# Shaping a nanobody surface against ribosomal protein bL17

## The site and its chemistry

The target was the bacterial ribosomal protein bL17, a component of the large ribosomal subunit. All structures and all verdicts on binding here were computed; none was measured.

Target sequence: MGYRKLQRTKSQRKALLRDLTTNLILNGKIQTTEARAKEVRRQAEKMITLGKRGDLAARRLAATYLRDVEDENKIKNATNAEDIVEQKAVKTLFSDVAPRFKSRNGGYTRIYKLGQRRGDAAPMALLEFVD

Starting nanobody sequence: QVQLQESGGGLVQAGGSLRLSCAASGSLSNILGMGWYRQAPGKEREFVATIYFDGITIYADSVKGRFTISRDNAKNTVYLQMNSLKPEDTAVYYCAVRIVPSDDSGSYKYYWGQGTQVTVSS

Numbering runs sequentially along each chain. The site posed a mixed chemical problem. One target helix displayed basic residues (Arg8, Arg13, Lys14, Arg18) beside small or greasy ones (Ala15, Leu16, Leu20) and a lone acid, Asp19. Nearby lay a strand with Lys29 and Thr32, and a stretch holding Val69 and Glu70. A binder had to match charge, fill shallow greasy patches and satisfy polar groups all at once.

Each candidate was built on the best design so far, the baseline, and replaced it only if predicted to bind better.

## CDR1, CDR2 and CDR3 along the helix

The first candidate carried Asn30→Arg + Ile31→Leu + Arg98→His + Gly106→Trp. In CDR1, Asn30 had hydrogen-bonded to and packed against target Gln12, which Ile31 also met through its backbone. In CDR3, Arg98 had formed a salt bridge with target Asp19, while Gly106 lay lightly against Ser11, Lys14, Ala15 and Arg18. Once these substitutions were adopted, the binder was predicted to bind much more loosely. The model gave no trustworthy placement, so new contacts could not be read. Tryptophan's bulk at a crowded glycine position may have contributed.

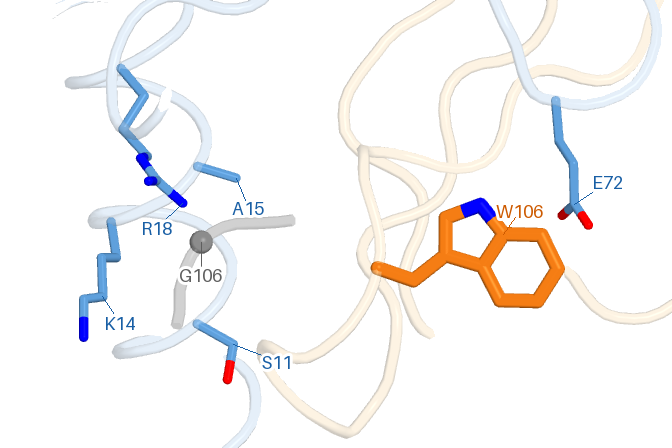
Gly106→Trp laid onto the earlier design's pose, with the old residue gray, the new one orange and target Ser11, Lys14, Ala15, Arg18 and Glu72 blue. Dashes in these pictures mark polar contacts in a single prediction; some don't hold up in repeat predictions, and the text doesn't count them.

The next candidate combined Ile56→Leu + Ser102→Pro. Ile56, in CDR2, had packed against target Thr32 and Met124; Ser102, in CDR3, had only grazed Ser11. It was through this pair that the binder was modified, and its predicted affinity rose, making it the new baseline. Leu56 now packed against target Leu20 and Thr32, whereas Pro102 had no lasting contact and Asp54 lost a backbone hydrogen bond to Arg117. Greasy contact between Leu56 and Leu20 plausibly helped, though the two substitutions were not separated.

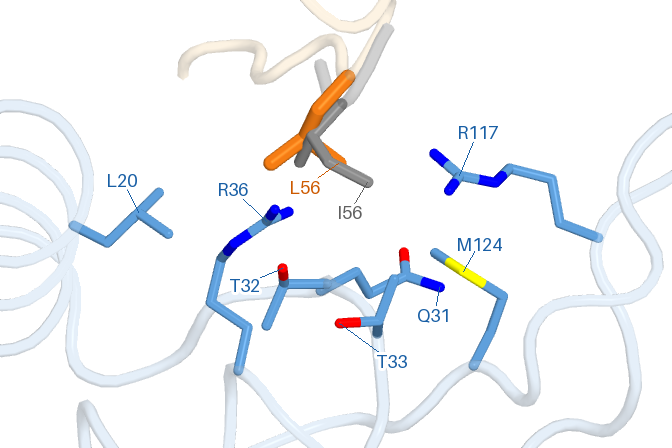
Ile56→Leu beside target Leu20, Thr32, Arg36, Arg117 and Met124.

Then came Ile31→Ser + Arg98→His + Asp103→Ala + Asp104→Trp. The backbones of Ile31 and Asp104 had hydrogen-bonded to target Gln12 and Lys14, Arg98 had paired with Asp19, and Asp103 had lightly met Gln7 and Ser11. Following these substitutions, the target was predicted to be bound far worse than by the baseline, which stayed in place. Again the binder could not be positioned reliably. Histidine is shorter than arginine and often uncharged, so a weaker answer to Asp19 is one possible reason.

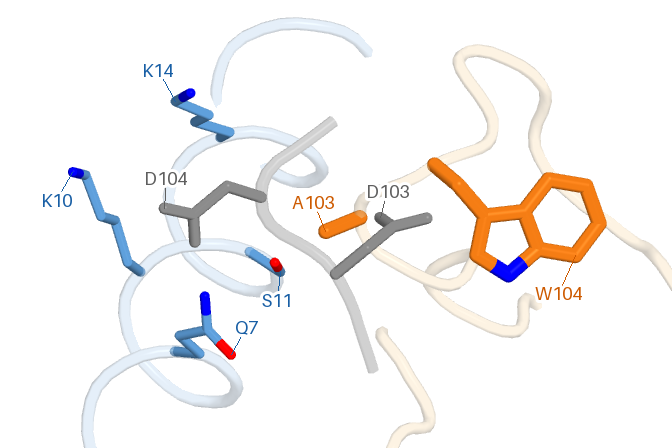
Asp104→Trp and Asp103→Ala laid onto the earlier design's pose, near target Gln7, Lys10, Ser11 and Lys14.

Another candidate held Phe53→Tyr + Leu56→Ile + Arg98→Lys + Val100→Ala. Phe53 had packed against target Gln12 and Leu16, Leu56 against Leu20 and Thr32, and Val100 against Ser11, Gln12 and Ala15; Arg98 had bridged to Asp19. Verdict on the set: predicted to underperform the baseline, which was kept. Tyr53 and Lys98 preserved their predecessors' contacts, but Ile56 traded Leu20 for Met124 and Ala100 kept only Gln12. New contacts from Asp54, Ile58 and Pro101 did not make up the difference. Alanine's smaller side chain probably filled the surface less well.

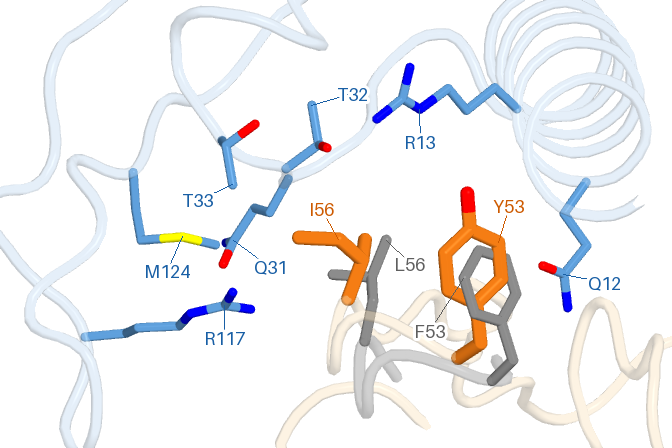
Leu56→Ile and Phe53→Tyr near target Gln12, Arg13, Thr32, Arg117 and Met124.

## Around target Asp19 and Leu20

The next set was Ile31→His + Ile58→Phe + Ser105→Gln + Tyr108→Trp. Ile31 and Ser105 had used their backbones to hydrogen-bond to target Gln12 and Arg18. Ile58 had skimmed Leu20 and Asn23, and Tyr108 had packed against Ala15, Asp19 and Arg67 while hydrogen-bonding to Asp19. After these substitutions, the binder was predicted to bind about as before, and the baseline was retained. Both backbone bonds survived and Phe58 packed against Asn23. Trp108 lost the hydrogen bond but added packing against Arg18; its broad aromatic surface may have compensated.

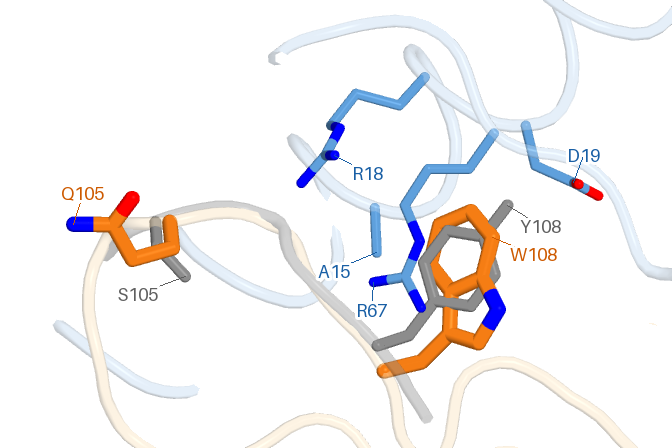
Tyr108→Trp and Ser105→Gln beside target Ala15, Arg18, Asp19 and Arg67.

A smaller set paired Leu32→Ile + Tyr108→Leu. Leu32, in CDR1, had packed against target Ala15 and Leu16; Tyr108 had the contacts just described. Once this variant was adopted, the binder was expected to bind far more loosely, so the baseline stood. No dependable arrangement emerged from the model. Leucine's lack of an aromatic ring at position 108 is a possible cause, but the pair leaves blame undivided.

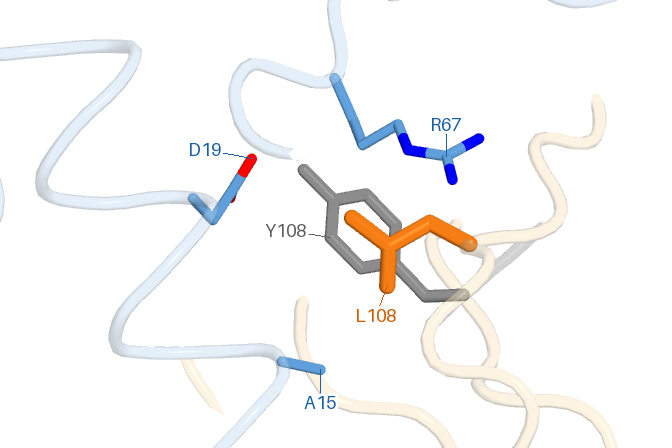
Tyr108→Leu near target Ala15, Asp19 and Arg67.

Asn30→Trp + Tyr52→Ile + Leu56→His + Asp103→Leu followed. Asn30 had packed against target Arg8 and Gln12, and Leu56 against Leu20 and Thr32. Tyr52, in CDR2, had packed against Leu16, Asp19 and Leu20 and hydrogen-bonded to Asp19; Asp103 had made slight contact with Gln7 and Ser11. Through these changes the binder was modified, and its predicted affinity fell sharply; the baseline remained. The new placement was too uncertain to interpret. Isoleucine cannot replace tyrosine's side-chain hydrogen bond to Asp19, which may explain part of the loss.

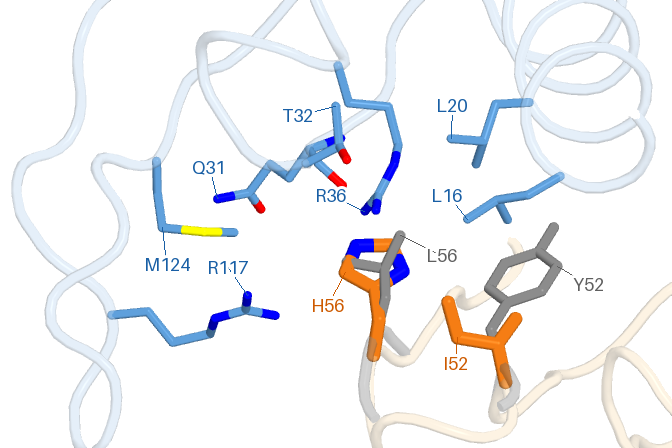
Leu56→His and Tyr52→Ile laid onto the earlier design's pose, near target Leu16, Leu20, Thr32, Arg36 and Met124.

The next candidate joined Ile31→Tyr + Tyr52→Asn + Leu56→Ser + Gly106→Arg. Before the change, Ile31 and Gly106 had made backbone hydrogen bonds to target Gln12 and Arg18, while Tyr52 and Leu56 had the contacts given above. Following the substitutions, the target was predicted to be bound worse than by the baseline, which was not replaced. The binder shifted. Tyr31 kept its backbone bond, Ser56 gained a hydrogen bond to Thr32, and Arg106 only skimmed its surroundings. Asn52 still hydrogen-bonded to Asp19 but packed against Leu16 alone, and contacts from Tyr37 to Val69 and Asp104 to Lys14 vanished. Asparagine's smaller size probably cost packing.

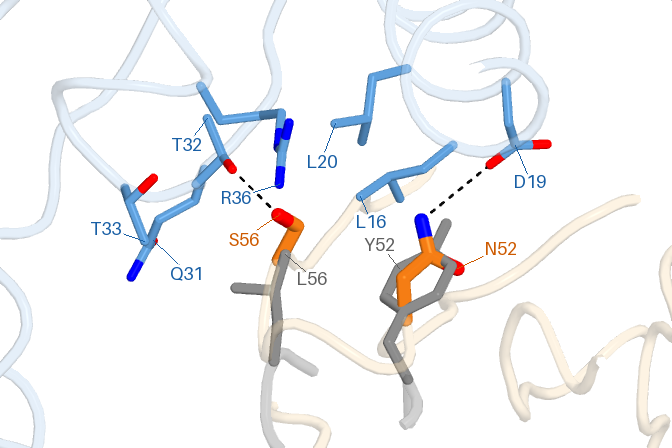
Leu56→Ser and Tyr52→Asn beside target Leu16, Asp19, Leu20, Thr32 and Arg36.

## CDR3 and the Val69 patch

Asn30→Ile + Leu56→Val + Asp104→Ser + Ser107→Pro came next. Asn30 had packed against target Arg8 and Gln12, Leu56 against Leu20 and Thr32; Asp104 had a backbone hydrogen bond to Lys14, and Ser107 lightly met Ala15 and Arg67. Verdict on the set: predicted to fall far short of the baseline, which continued. The interface could not be modelled with confidence. Isoleucine removed a polar group beside polar Arg8 and Gln12, perhaps one factor among several.

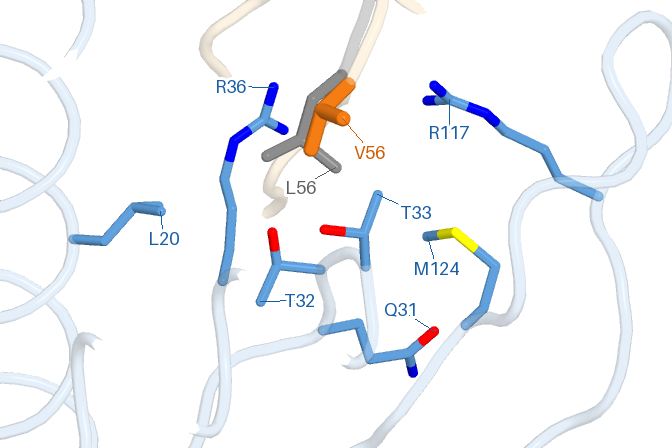
Leu56→Val near target Leu20, Thr32, Arg36, Arg117 and Met124.

The following set was Ile58→Gln + Asp104→Thr + Ser107→Arg + Tyr110→Val. Ile58 had skimmed target Leu20 and Asn23, Asp104 had its backbone bond to Lys14, Ser107 touched Ala15 and Arg67 slightly, and Tyr110 packed against Val69. After these substitutions, the binder was predicted to bind tighter, and it became the baseline. Gln58's side chain hydrogen-bonded to the backbone of Gln31, Thr104 kept the Lys14 bond, and Val110 still packed against Val69. Arg45 gained a salt bridge with Glu70, and Pro102 a backbone bond to Gln7. Against that, Arg107 sat near like-charged Arg67, and Tyr108 lost its bond to Asp19. Gln58's new polar partner may have helped, but the set does not isolate it.

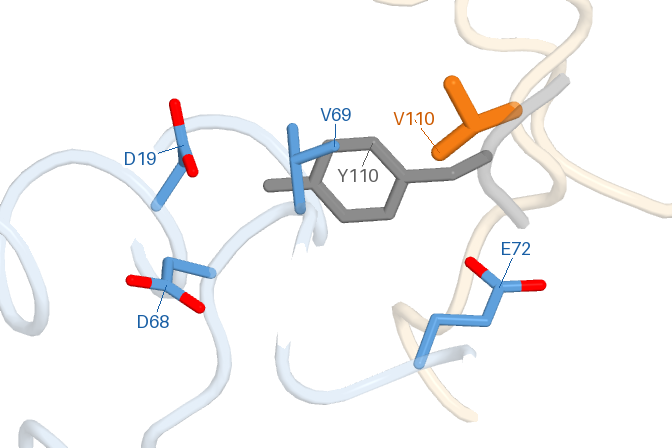
Tyr110→Val near target Asp19, Asp68, Val69 and Glu72.

Next, Leu32→Val + Gly106→Arg. Leu32 had packed against target Ala15 and Leu16; Gly106 lay lightly against Lys14, Ala15 and Arg18. Once this variant was adopted, the binder was predicted to bind much more loosely, leaving the baseline unchanged. The pose shifted, Val32 reached only Ala15, and Arg106 found no stable partner. Asn30 lost its contacts with Ser11 and Gln12, and Val100 its packing against Ala15. Arginine's positive charge near Lys14 and Arg18 was probably unfavorable.

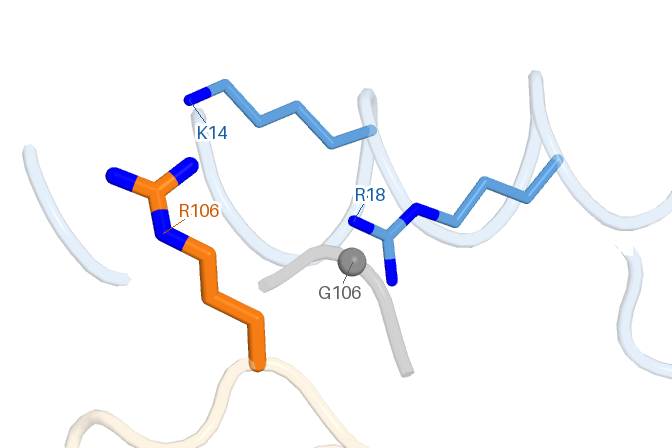
Gly106→Arg beside target Lys14 and Arg18, with the old binder laid onto the new pose.

Arg98→Ile + Val110→Arg tested both ends of CDR3. Arg98 had bridged to target Asp19, and Val110 had packed against Val69. Through this pair the binder was modified, and its predicted affinity dropped by a large margin; the baseline held. Ile98 merely brushed Asp19, and Arg110 lightly met Asp19 and Asp68. Tyr37 lost Val69, and Arg45 lost its bridge to Glu70. Uncharged isoleucine could not answer Asp19's charge, a likely contributor.

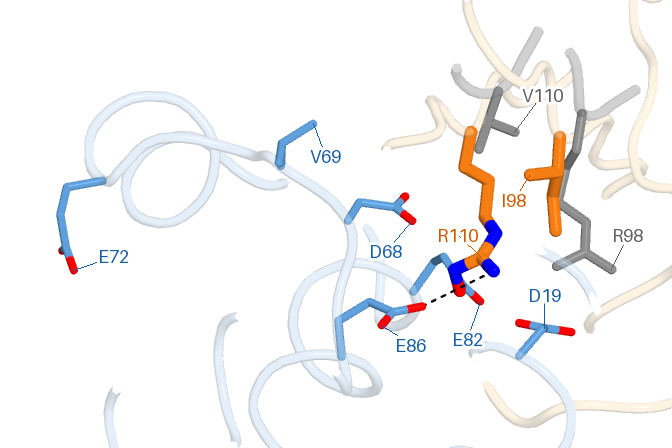
Val110→Arg and Arg98→Ile near target Asp19, Asp68, Val69 and Glu72.

Another set held Asn30→Trp + Thr104→Asn + Gly106→His + Tyr108→Phe. Asn30 had packed against target Arg8 and Gln12 and hydrogen-bonded to Ser11; Thr104's backbone had bonded to Lys14. Gly106 had made slight contacts, and Tyr108's side chain had hydrogen-bonded to the backbone of Val69. Following these substitutions, the target was predicted to be bound far worse than by the baseline, which stayed. The binder moved to other ground: Trp30 packed against Arg60, and Phe108 against Ile75, Val85 and Gln87. Phenylalanine cannot make tyrosine's side-chain hydrogen bond, but that alone hardly explains so wide a move.

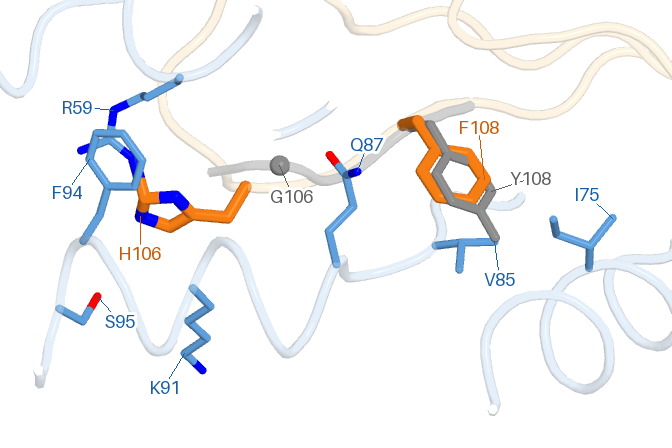
Tyr108→Phe and Gly106→His near target Arg59, Ile75, Val85 and Gln87, with the old binder laid onto the new pose.

## Tyr52, Tyr108 and their neighbors

Asp103→Arg + Tyr108→Arg replaced a residue lightly touching target Gln7 and Ser11, and the tyrosine bonded to Val69's backbone. Verdict on the pair: predicted to underperform the baseline, which was kept. Arg108 formed a salt bridge with Asp19 and a side-chain hydrogen bond to Arg67's backbone, while Arg103 found no steady contact. Lost were Asn30's bond to Ser11, Arg45's bridge to Glu70 and Pro102's bond to Gln7. Since Arg98 already answered Asp19, a second positive charge there may have added little.

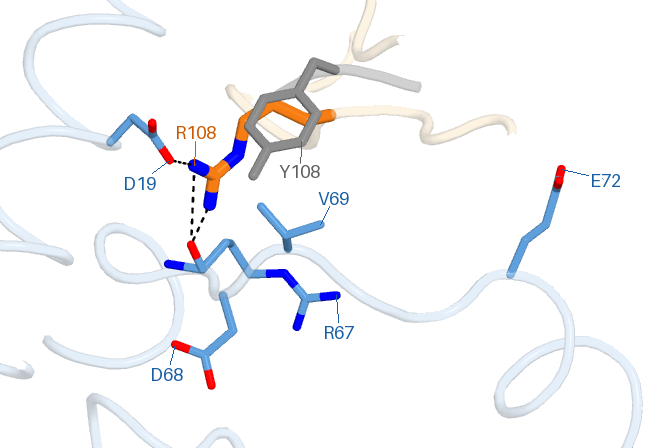
Tyr108→Arg beside target Asp19, Arg67, Asp68 and Val69.

The next candidate carried Tyr52→Phe + Gly55→Ser. Tyr52 had packed against target Leu16, Asp19 and Leu20 and hydrogen-bonded to Asp19; Gly55 had brushed Arg117. After these substitutions, the binder was expected to bind far more loosely, and the baseline was unchanged. Phe52 packed only against Leu16, Ser55 still brushed Arg117, and Arg107 came near like-charged Arg18. Phenylalanine lacks the hydroxyl needed for the Asp19 bond, a plausible reason for much of the loss.

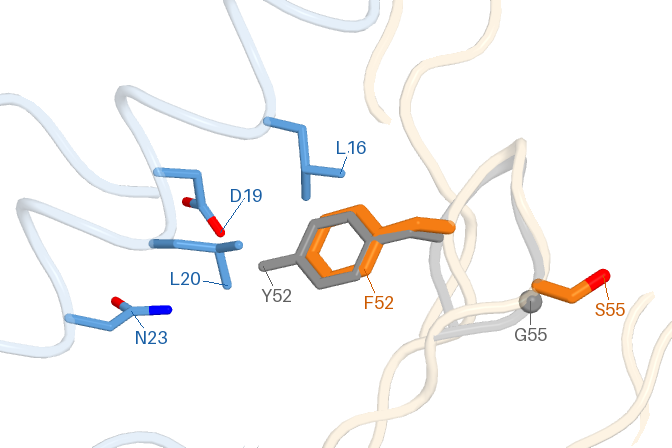
Tyr52→Phe and Gly55→Ser near target Leu16, Asp19, Leu20 and Asn23.

Pro101→Asn + Tyr108→Arg changed a proline lightly touching target Ser11 and, again, the tyrosine bonded to Val69's backbone. Once this variant was adopted, the binder was predicted to bind more loosely, so the baseline was not replaced. Asn101 behaved like its predecessor, and Arg108 bridged to Asp19. However, the pose shifted: Asn30 lost Ser11 and Gln12, and Tyr52 lost Leu20. Arginine also gave up tyrosine's aromatic ring, which may have mattered.

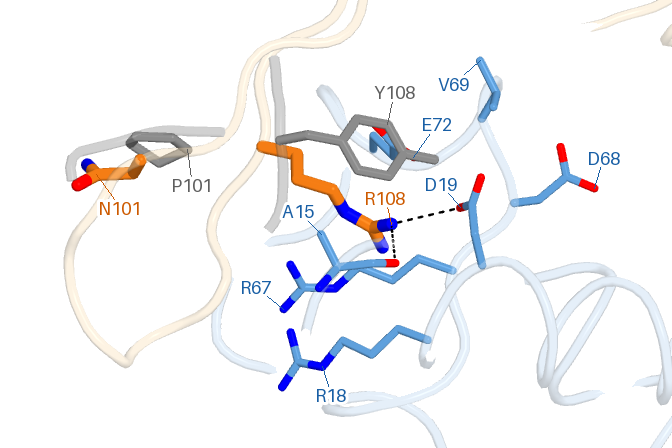
Tyr108→Arg and Pro101→Asn near target Arg18, Asp19, Arg67 and Val69.

## The best design and what this site wants

The overall best was the candidate that introduced Gln58, Thr104, Arg107 and Val110 on top of Leu56 and Pro102. It was predicted to bind far better than the starting nanobody, with moderate confidence in its interface.

Best design sequence: QVQLQESGGGLVQAGGSLRLSCAASGSLSNILGMGWYRQAPGKEREFVATIYFDGLTQYADSVKGRFTISRDNAKNTVYLQMNSLKPEDTAVYYCAVRIVPPDTSGRYKVYWGQGTQVTVSS

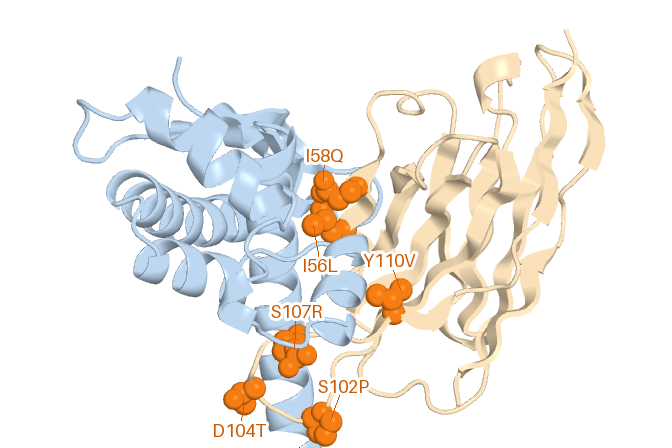
The whole final complex, with the target pale blue, the binder pale orange and the side chains that differ from the start shown as orange spheres.

No substitution was tested alone, so these lessons are what the predictions favor, not proof. Target Asp19 favored a positive charge at binder position 98: arginine served best, lysine kept the bridge within a weaker set, and histidine and isoleucine appeared only in much weaker ones. Position 52 favored tyrosine, which combines packing with a hydrogen bond; phenylalanine, isoleucine and asparagine all came with losses. Position 108 favored an aromatic residue with a polar group: tyrosine or, in a set that matched its baseline, tryptophan.

Greasy side chains suited the helix and its edges: leucine at 32 and 56, valine at 100, and valine at 110 against Val69. Asparagine at 30 and glutamine at 58 supplied polar contacts. Positions 31 and 105 worked through their backbones, and histidine and glutamine there were tolerated together.

The clearest cautions were bulk or charge at Gly106, where tryptophan, arginine and histidine all sat in weaker sets, and removing the charge at 98. A new salt bridge was no guarantee either: Arg108 gained one twice, each time alongside lost contacts elsewhere. The benefit of Arg107, placed near a like charge, remains unexplained.